Designing a small binder for a GemA/Gp16 family protein

The site on this target, a phage protein of the GemA/Gp16 family from Rufibacter, mixes charged side chains with exposed hydrophobic ones. A binder has to cover the greasy parts while compensating any polar group it pulls away from water.

Target sequence: MKMRPEQNRRLHFLLIELGLMDYKAELVEQHSATKSTSSKDLTPQEAKALINHLERSKTRQGRDQRPQQRTPEEKMRRKIFAICYTIGWIEGESKTDRAMNRAKIDSFCTRNSYLKKPLNDYTLAELPKLVSQFELIKKHVEQSKTNKEAGQAVRAVLAELGLNK

Starting binder, 83 residues: MSKIEKYLKEATEEVLLEHEGEVSEKAVDKFVDFILNSKLFDKIKPLLSDDDDDLKGTAQGLAEYAYNALANGDYEKIDPKPN

Predicted complex (target, then binder):
Amino acid sequence: MKMRPEQNRRLHFLLIELGLMDYKAELVEQHSATKSTSSKDLTPQEAKALINHLERSKTRQGRDQRPQQRTPEEKMRRKIFAICYTIGWIEGESKTDRAMNRAKIDSFCTRNSYLKKPLNDYTLAELPKLVSQFELIKKHVEQSKTNKEAGQAVRAVLAELGLNK
Amino acid sequence: MSKIEKYLKEATEEVLLEHEGEVSEKAVDKFVDFILNSKLFDKIKPLLSDDDDDLKGTAQGLAEYAYNALANGDYEKIDPKPN
């Protein structure tokens, strides 16, 4: 009887997560009664034993799930995200929303920021000016919500900063 | 489309449905393309076998791992290639 589909999925996820895909044949052989190197030949009980072994290895390799103090770079990047939420460029709080929001901000930074590169590529020395650019954008957007010149205000900010489309 | 690309698309649909409750073809295609053009996939590609169950499992593992990494902001784990 072959291992179940859900075991097959879990086994490969763990191998990828632990960086052990290049040792898969050896690990399978060690848990196979027939000494097979192919995971398709594992029984459900053999697959369970291998998965449990990998789960235990994951726990002992447990690097960092502890909270860490945020670096200055991380603090400045989070401020840029907060500005983008405030002005309505990004929304949502799910894991997928956050990934898509990152992509939107990276696209804007690559096309329009003063170094024309993704947000995460900005170094500690480069980030303060980028934060100032986003703060200026926020100021002009907030002012524009109180008057009917919102489109002109955004264009004026981009032109003042030398950020052309 | 190669077998691994087919299985990766199927696995991505499953992962997105499980975690987001819905899935669009555009989101699946973008996610699959992101994985296929990553250094993570470059490391896995030479290790792919001819067995369909191994390919399906690998695709499922990749989709789940990439989804978790993106959701947690751990882009280094995927190591995407520049444009």
């Amino acid at each position: 009887m072959k291992m179940r589909p859900e075991q097959n999925r879990r086994l490969h996820f763990l191998l990828i997560e632990l960086g052990l895909m290049d040792y898969k044949a050896e690990l399978v052989e060690q848990h196979s009664a027939t000494k097979s190197t192919s995971s398709k030949d594992l029984t459900p009980q053999e697959a369970k034993a291998l998965i449990n072994h990998l789960e235990r290895s994951k726990t002992r390799q447990g690097r960092d799930q502890r909270p860490q103090q945020r670096t200055p770079e991380e603090k400045m990047r989070r401020k840029i995200f907060a500005i983008c939420y405030t002005i309505g460029w990004i929304e949502g709080e799910s894991k997928t929303d956050r990934a898509m929001n990152r992509a939107k901000i990276d696209s804007f930074c690559t096309r329009n920021s003063y170094l024309k590169k993704p947000l995460n590529d900005y170094t500690l020395a480069e980030l303060p000016k980028l934060v100032s650019q986003f703060e200026l954008i926020k100021k002009h957007v907030e002012q524009s919500k109180t008057n009917k010149e919102a489109g002109q205000a955004v264009r004026a900010v981009l032109a003042e900063l030398g950020l052309n489309k | 489309m190669s077998k691994i690309e087919k299985y990766l698309k199927e696995a991505t649909e499953e992962v997105l449905l499980e975690h987001e409750g819905e899935v669009s073809e555009k989101a699946v295609d973008k996610f699959v393309d992101f994985i296929l053009n990553s250094k993570l996939f470059d490391k896995i590609k030479p290790l792919l076998s001819d067995d369909d169950d191994d390919l399906k499992g690998t695709a499922q593992g990749l989709a789940e791992y990439a989804y978790n990494a993106l959701a947690n902001g751990d882009y280094e784990k995927i190591d995407p290639k520049p444009n």

All structures and effects here come from computation, not from experiment. Each mutant is built on the parent, the best design so far, and compared with it. Replacements are always in the binder, and target residues are labelled as such.

1. Asp54 to Glu comes with Asp74 to Glu. Asp54, in helix 4, forms a salt bridge with target Lys24 and a hydrogen bond with target Ser39; Asp74 lies in a loop with no lasting contact. Predicted affinity improves, and this mutant becomes the parent. In a shifted pose, Glu54 keeps the bridge and bonds to target Ser38 and the Ser39 backbone. Its extra methylene probably helps it reach, although Glu74, still without a partner, may contribute.

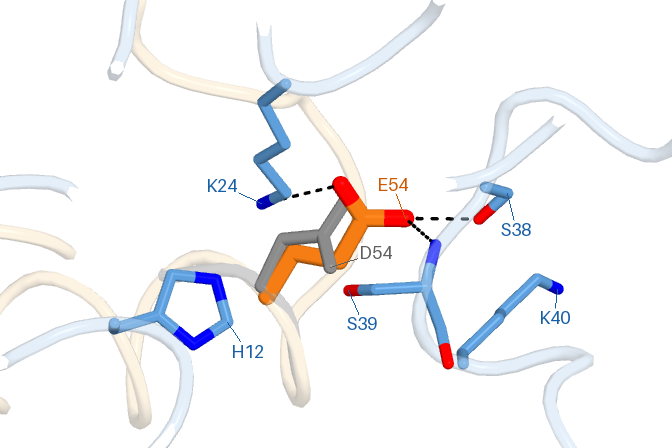
Asp54 to Glu, with the old side chain gray, the new one orange, and target His12, Lys24, Ser38, Ser39 and Lys40 blue. These views use one predicted model apiece and draw its polar contacts as dashes; the discussion ignores those that don't recur across predictions.

2. Asp53 to Trp is paired with Gly57 to Asn, both in helix 4. Asp53 bridges to target Lys2 and bonds through its backbone to target Asn8, while Gly57 grazes target Asn8 and His12. The mutant is predicted to engage far less tightly than the parent. It cannot be placed reliably, perhaps because one or both larger side chains crowd the interface.

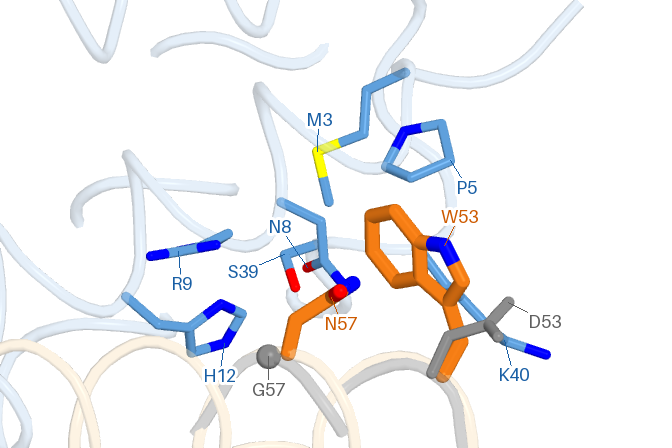
Asp53 to Trp and Gly57 to Asn, overlaid on the parent's pose near target Asn8 and His12.

3. Ala27 to Tyr accompanies Glu54 to Gln. Ala27, in helix 2, brushes target Leu161, and Glu54 links target Lys24, Ser38 and Ser39. The pair is a large predicted loss, with no dependable pose. An amide cannot form the salt bridge, which may matter, but the bulky tyrosine is also a suspect.

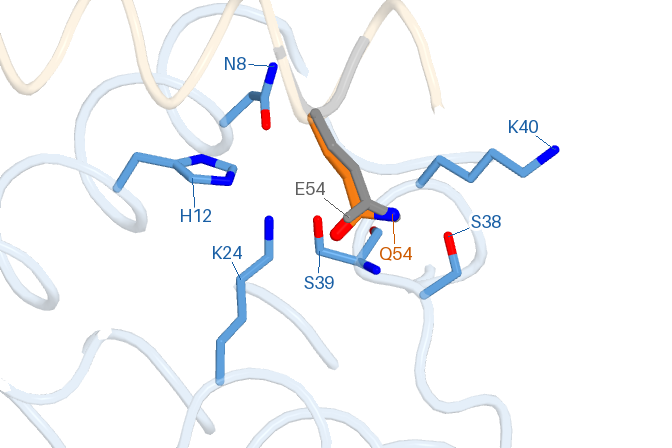
Glu54 to Gln, overlaid on the parent's pose near target Lys24, Ser38 and Ser39.

4. The replacements are Leu16 to Val, Ala27 to Val and Ile44 to Leu. Leu16 has no regular partner, Ala27 skims target Leu161, and Ile44, in helix 3, rests on target Met21. Together they impair predicted binding. Leu44 reaches both target Ile16 and Met21, but the pose moves, separating Leu62 from target Ile16 and Asp53 from target Lys2. Those losses may outweigh the new contact.

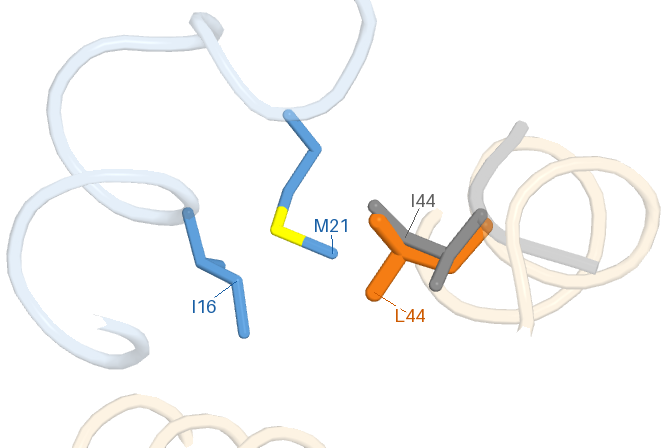
Ile44 to Leu beside target Ile16 and Met21.

5. Val28 to Ile joins Asp51 to Asn. Val28 makes no lasting contact, whereas loop residue Asp51 lies against target Lys40 and pairs with its charge. The mutant is expected to attach far less firmly, and its position is uncertain. Neutralizing the acid is a plausible cause, though Ile28 could disturb helix 2.

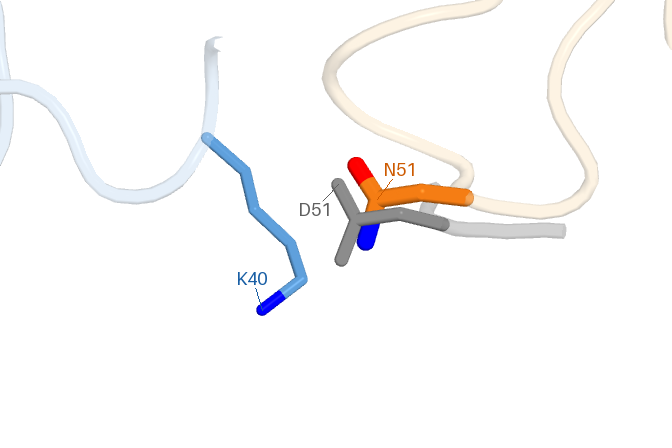
Asp51 to Asn beside target Lys40.

6. Lys26 to Asn, in helix 2, comes with Lys81 to Asn, in the tail. Neither lysine holds the target consistently. Predicted affinity declines sharply, and no convincing complex emerges. The contacts do not explain this.

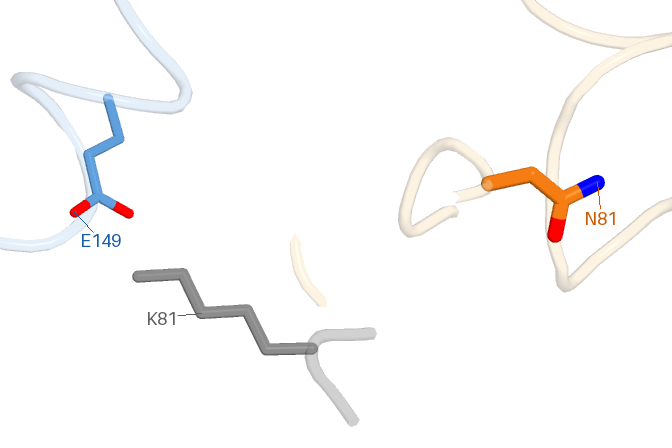
Lys81 to Asn, overlaid on the parent's pose with target Glu149.

7. Glu20 to Ile is combined with Glu54 to Ser. Glu20, in helix 1, grazes target Leu163; Glu54 holds target Lys24, Ser38 and Ser39. The modelled binder engages less tightly than the parent. In a shifted pose, Ile20 finds no partner and Ser54 hydrogen-bonds to target Lys24 and Ser39. A short, neutral hydroxyl seems an incomplete substitute for the carboxylate.

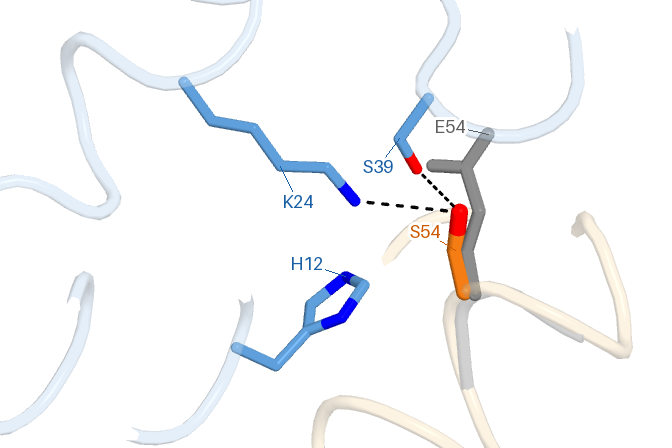
Glu54 to Ser with target His12, Lys24 and Ser39.

8. Glu54 to Leu accompanies Asn68 to Asp. Glu54 bridges to target Lys24, and Asn68, further along helix 4, just reaches target Phe13. This is a large loss for predicted binding, and the pose is unresolved. Leucine offers the lysine neither charge nor hydrogen bonds, and an acid beside the aromatic ring may add to the cost.

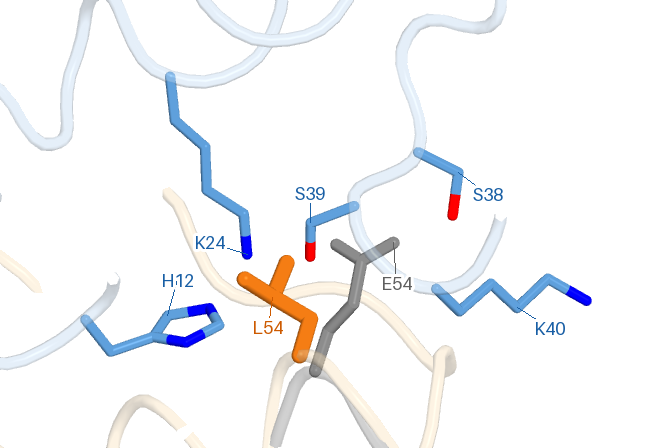
Glu54 to Leu, overlaid on the parent's pose near target Lys24, Ser38 and Ser39.

9. The replacements are Phe34 to Leu, Asp53 to Phe and Glu64 to Gln. Phe34 has no regular partner, Asp53 binds target Lys2 and Asn8, and Glu64, in helix 4, bridges to target Arg9 and leans on target Phe13. The set greatly improves predicted binding and becomes the parent. The pose shifts, and Phe53 nestles against target Met3, Asn8 and Lys40, keeping the backbone bond. Gln64 hydrogen-bonds to target Arg9 and stays on Phe13, while Leu34 remains out of contact. Burying the new ring probably repays the lost salt bridges, although no replacement is tested alone.

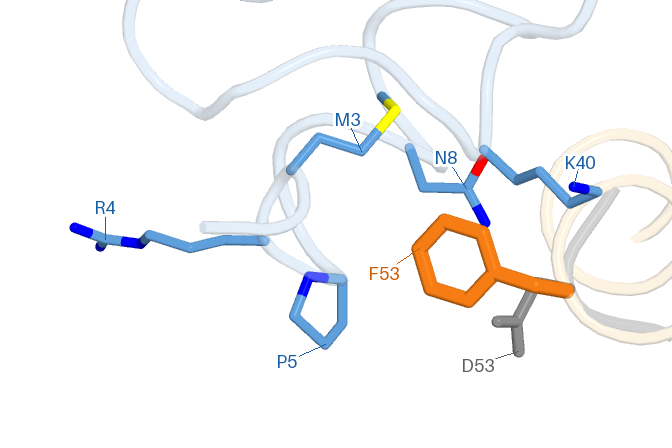
Asp53 to Phe with target Met3, Arg4, Pro5, Asn8 and Lys40.

10. Phe53 to Asp and Glu54 to Asp restore two starting residues. Phe53 covers target Met3, Asn8 and Lys40, while Glu54 now bridges to target Lys24 and bonds to the backbone of target Ser39 and Lys40. The mutant is expected to attach far less firmly. The aspartates bridge to target Lys2 and Lys24, but the pose moves and positions 51, 53 and 54 all stop nestling against target Lys40. Charge pairing alone apparently cannot replace that close fit.

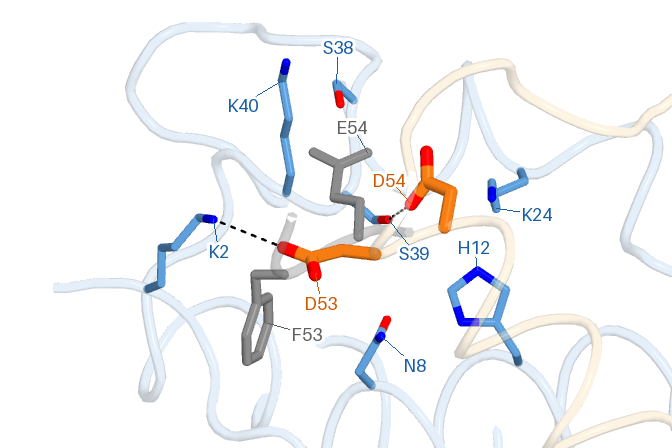
Phe53 to Asp and Glu54 to Asp near target Lys2, Asn8, Lys24, Ser39 and Lys40.

11. Leu62 to His comes with Leu70 to Lys, both in helix 4. The leucines touch target Ile16 and Ala99, respectively. Predicted affinity falls steeply, with no trustworthy pose. Polar side chains probably suit these hydrophobic contacts poorly and may also unsettle the fold.

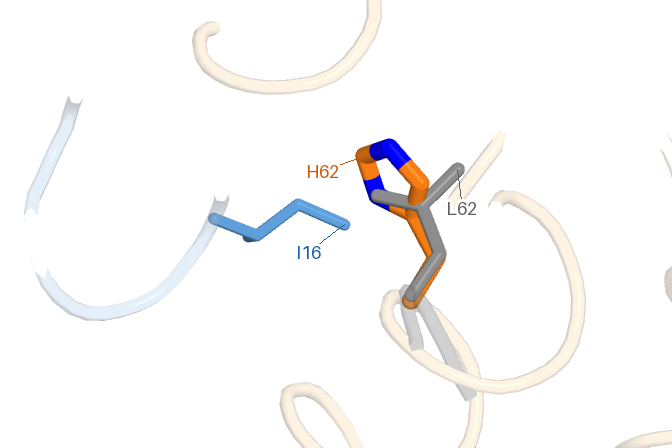
Leu62 to His, overlaid on the parent's pose beside target Ile16.

12. Ala27 to Tyr is combined with Leu47 to Ile and Gln60 to Leu. Ala27 now brushes target Thr96 and Met100, Leu47 in helix 3 touches target Met21 and Asp22, and Gln60 lies along target Arg9. The mutant is predicted to engage less tightly than the parent. In a shifted pose, Tyr27 has no partner, Leu60 stays on target Arg9, and Ile47 retains only target Met21. Branching nearer the backbone may limit isoleucine's reach.

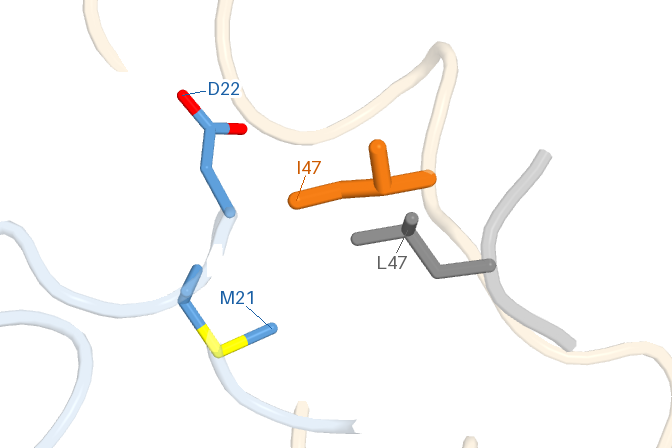
Leu47 to Ile beside target Met21 and Asp22.

13. Phe53 to Asp is paired with Gln60 to Glu. Phe53 sits among target Met3, Asn8 and Lys40, and Gln60 against target Arg9. The result is a large predicted loss. As the pose shifts, Asp53 trades the ring's contacts for a bridge to target Lys2, and Glu60 touches target Arg9 without forming one. Both mutants that remove Phe53 fare much worse, which suggests that the ring matters.

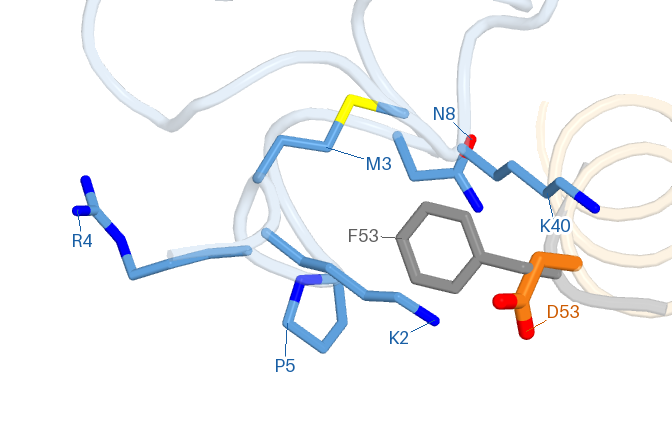
Phe53 to Asp with target Lys2, Met3, Asn8 and Lys40.

14. Leu62 to Ala accompanies Tyr65 to Arg. Leu62 meets target Ile16, and Tyr65, a turn along helix 4, spans target Phe13, Ile16 and Glu17. The pair severely impairs predicted binding, leaving the pose in doubt. Arginine could in principle pair with target Glu17, but stripping the cover from this hydrophobic patch likely costs more.

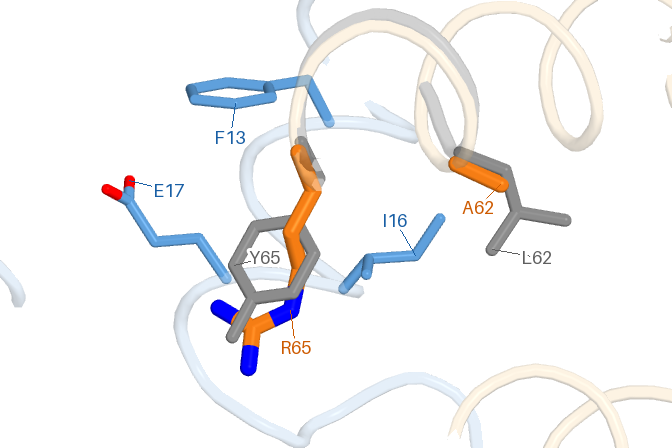
Leu62 to Ala and Tyr65 to Arg, overlaid on the parent's pose near target Phe13, Ile16 and Glu17.

15. The replacements are Leu47 to Met, Ala69 to Glu and Asn83 to Met. Only Leu47 has regular partners, target Met21 and Asp22. The mutant is expected to attach about as firmly, so the parent stays. Flexible Met47 keeps both contacts, and Met83 makes none. In the shifted pose, Glu69 bridges to target Arg63 and Tyr75 bonds to target Glu135, with no evident net benefit.

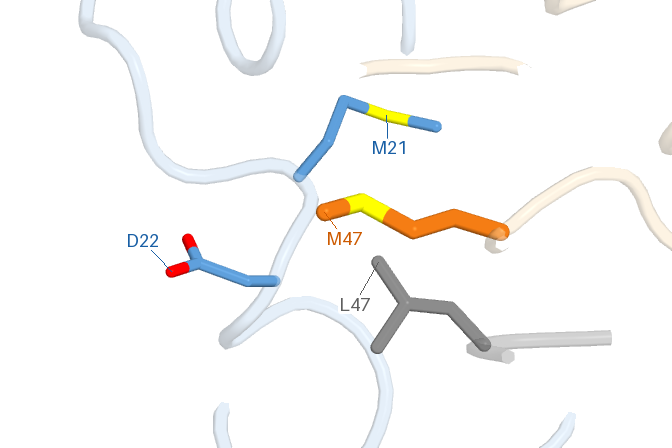
Leu47 to Met beside target Met21 and Asp22.

16. His19 to Tyr and Glu20 to Trp join Glu54 to Gln. His19 has no lasting contact, Glu20 now touches target Lys95 and bonds to its backbone, and Glu54 bridges to target Lys24. Predicted affinity declines greatly. The pose shifts and neither new ring finds a partner. Gln54 hydrogen-bonds to target Lys24, Ser38 and Ser39, so the missing charge is again a suspect, along with the lost Glu20 contact.

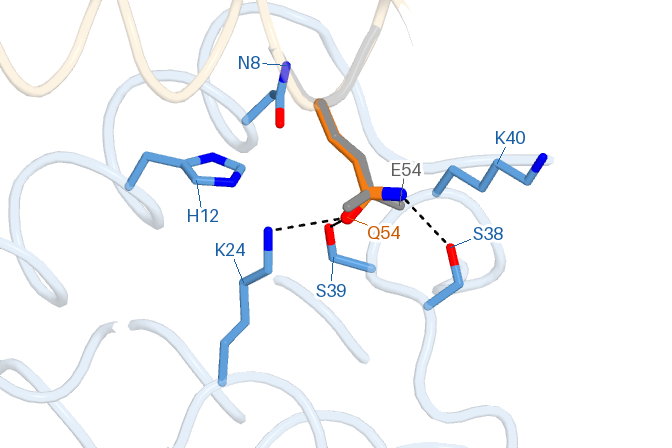
Glu54 to Gln with target Lys24, Ser38, Ser39 and Lys40.

17. Glu13 to Arg, in helix 1, comes with Phe31 to His, in helix 2. Neither original residue touches the target consistently. The mutant is predicted to engage more tightly and becomes the parent. The pose shifts, yet neither new residue gains a lasting partner, so direct contacts do not explain the improvement.

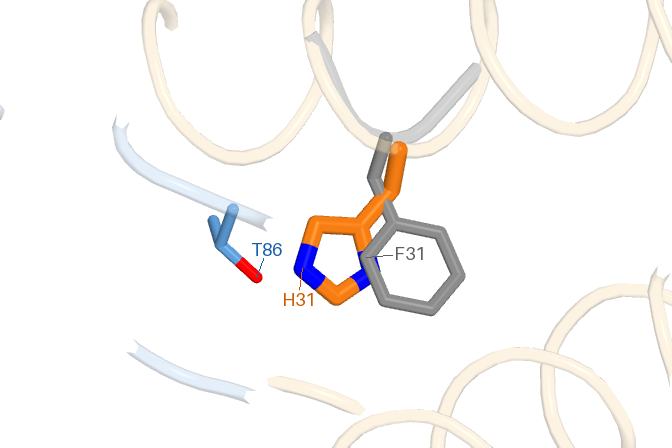
Phe31 to His with target Thr86.

18. Lys30 to Ser accompanies Glu54 to Val. Lys30, in helix 2, has no regular partner; Glu54 holds target Lys24 and the backbone of target Ser39 and Lys40. The pair is a large predicted loss, with no reliable placement. Valine can make none of those side-chain bonds and favors helices less, which may account for it.

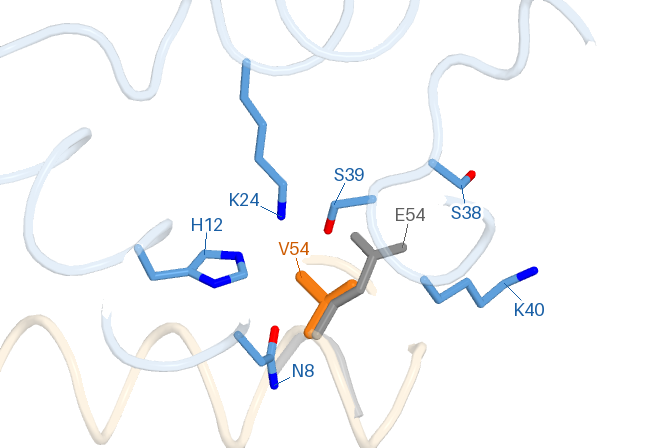
Glu54 to Val, overlaid on the parent's pose near target Lys24, Ser39 and Lys40.

The best design is mutant 17, which carries Glu13 to Arg, Phe31 to His, Phe34 to Leu, Asp53 to Phe, Asp54 to Glu, Glu64 to Gln and Asp74 to Glu. It is predicted to bind far better than the starting design, with a confidently modelled interface.

Final sequence: MSKIEKYLKEATREVLLEHEGEVSEKAVDKHVDLILNSKLFDKIKPLLSDDDFELKGTAQGLAQYAYNALANGEYEKIDPKPN

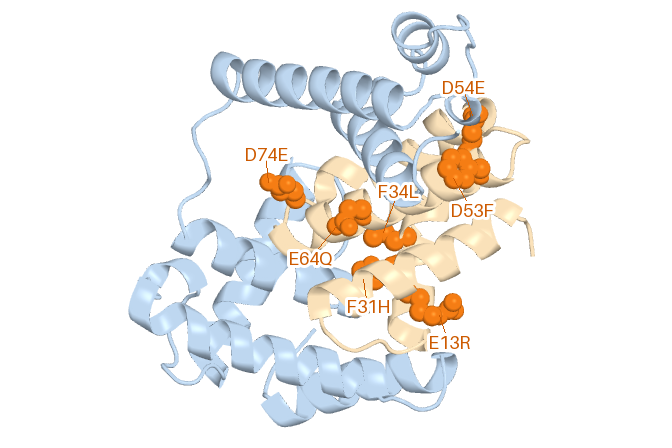
The final complex, with the target pale blue, the binder pale orange, and side chains that differ from the start as orange spheres.

The predictions favor a binder anchored by the start of helix 4, although every mutant combines replacements, so single-position preferences are inferences. Position 53 suits phenylalanine, lying against target Met3, Pro5, Asn8 and Lys40. Position 54 suits glutamate, with the charge for target Lys24 and the reach for the target backbone at Ser39 and Lys40. Nearby, Asp51 is best retained.

The target's hydrophobic patch of Phe13, Ile16 and Met21 favors cover from binder Leu40, Ile44, Leu62 and Tyr65, with leucine or methionine at 47. Target Arg9 is met by an acid, Glu18, and two neutral amides, Gln60 and Gln64. The predictions argue against aspartate at 53, shorter or uncharged residues at 54, extra bulk at 53 and 57 together, and small or polar substitutes over the hydrophobic patch.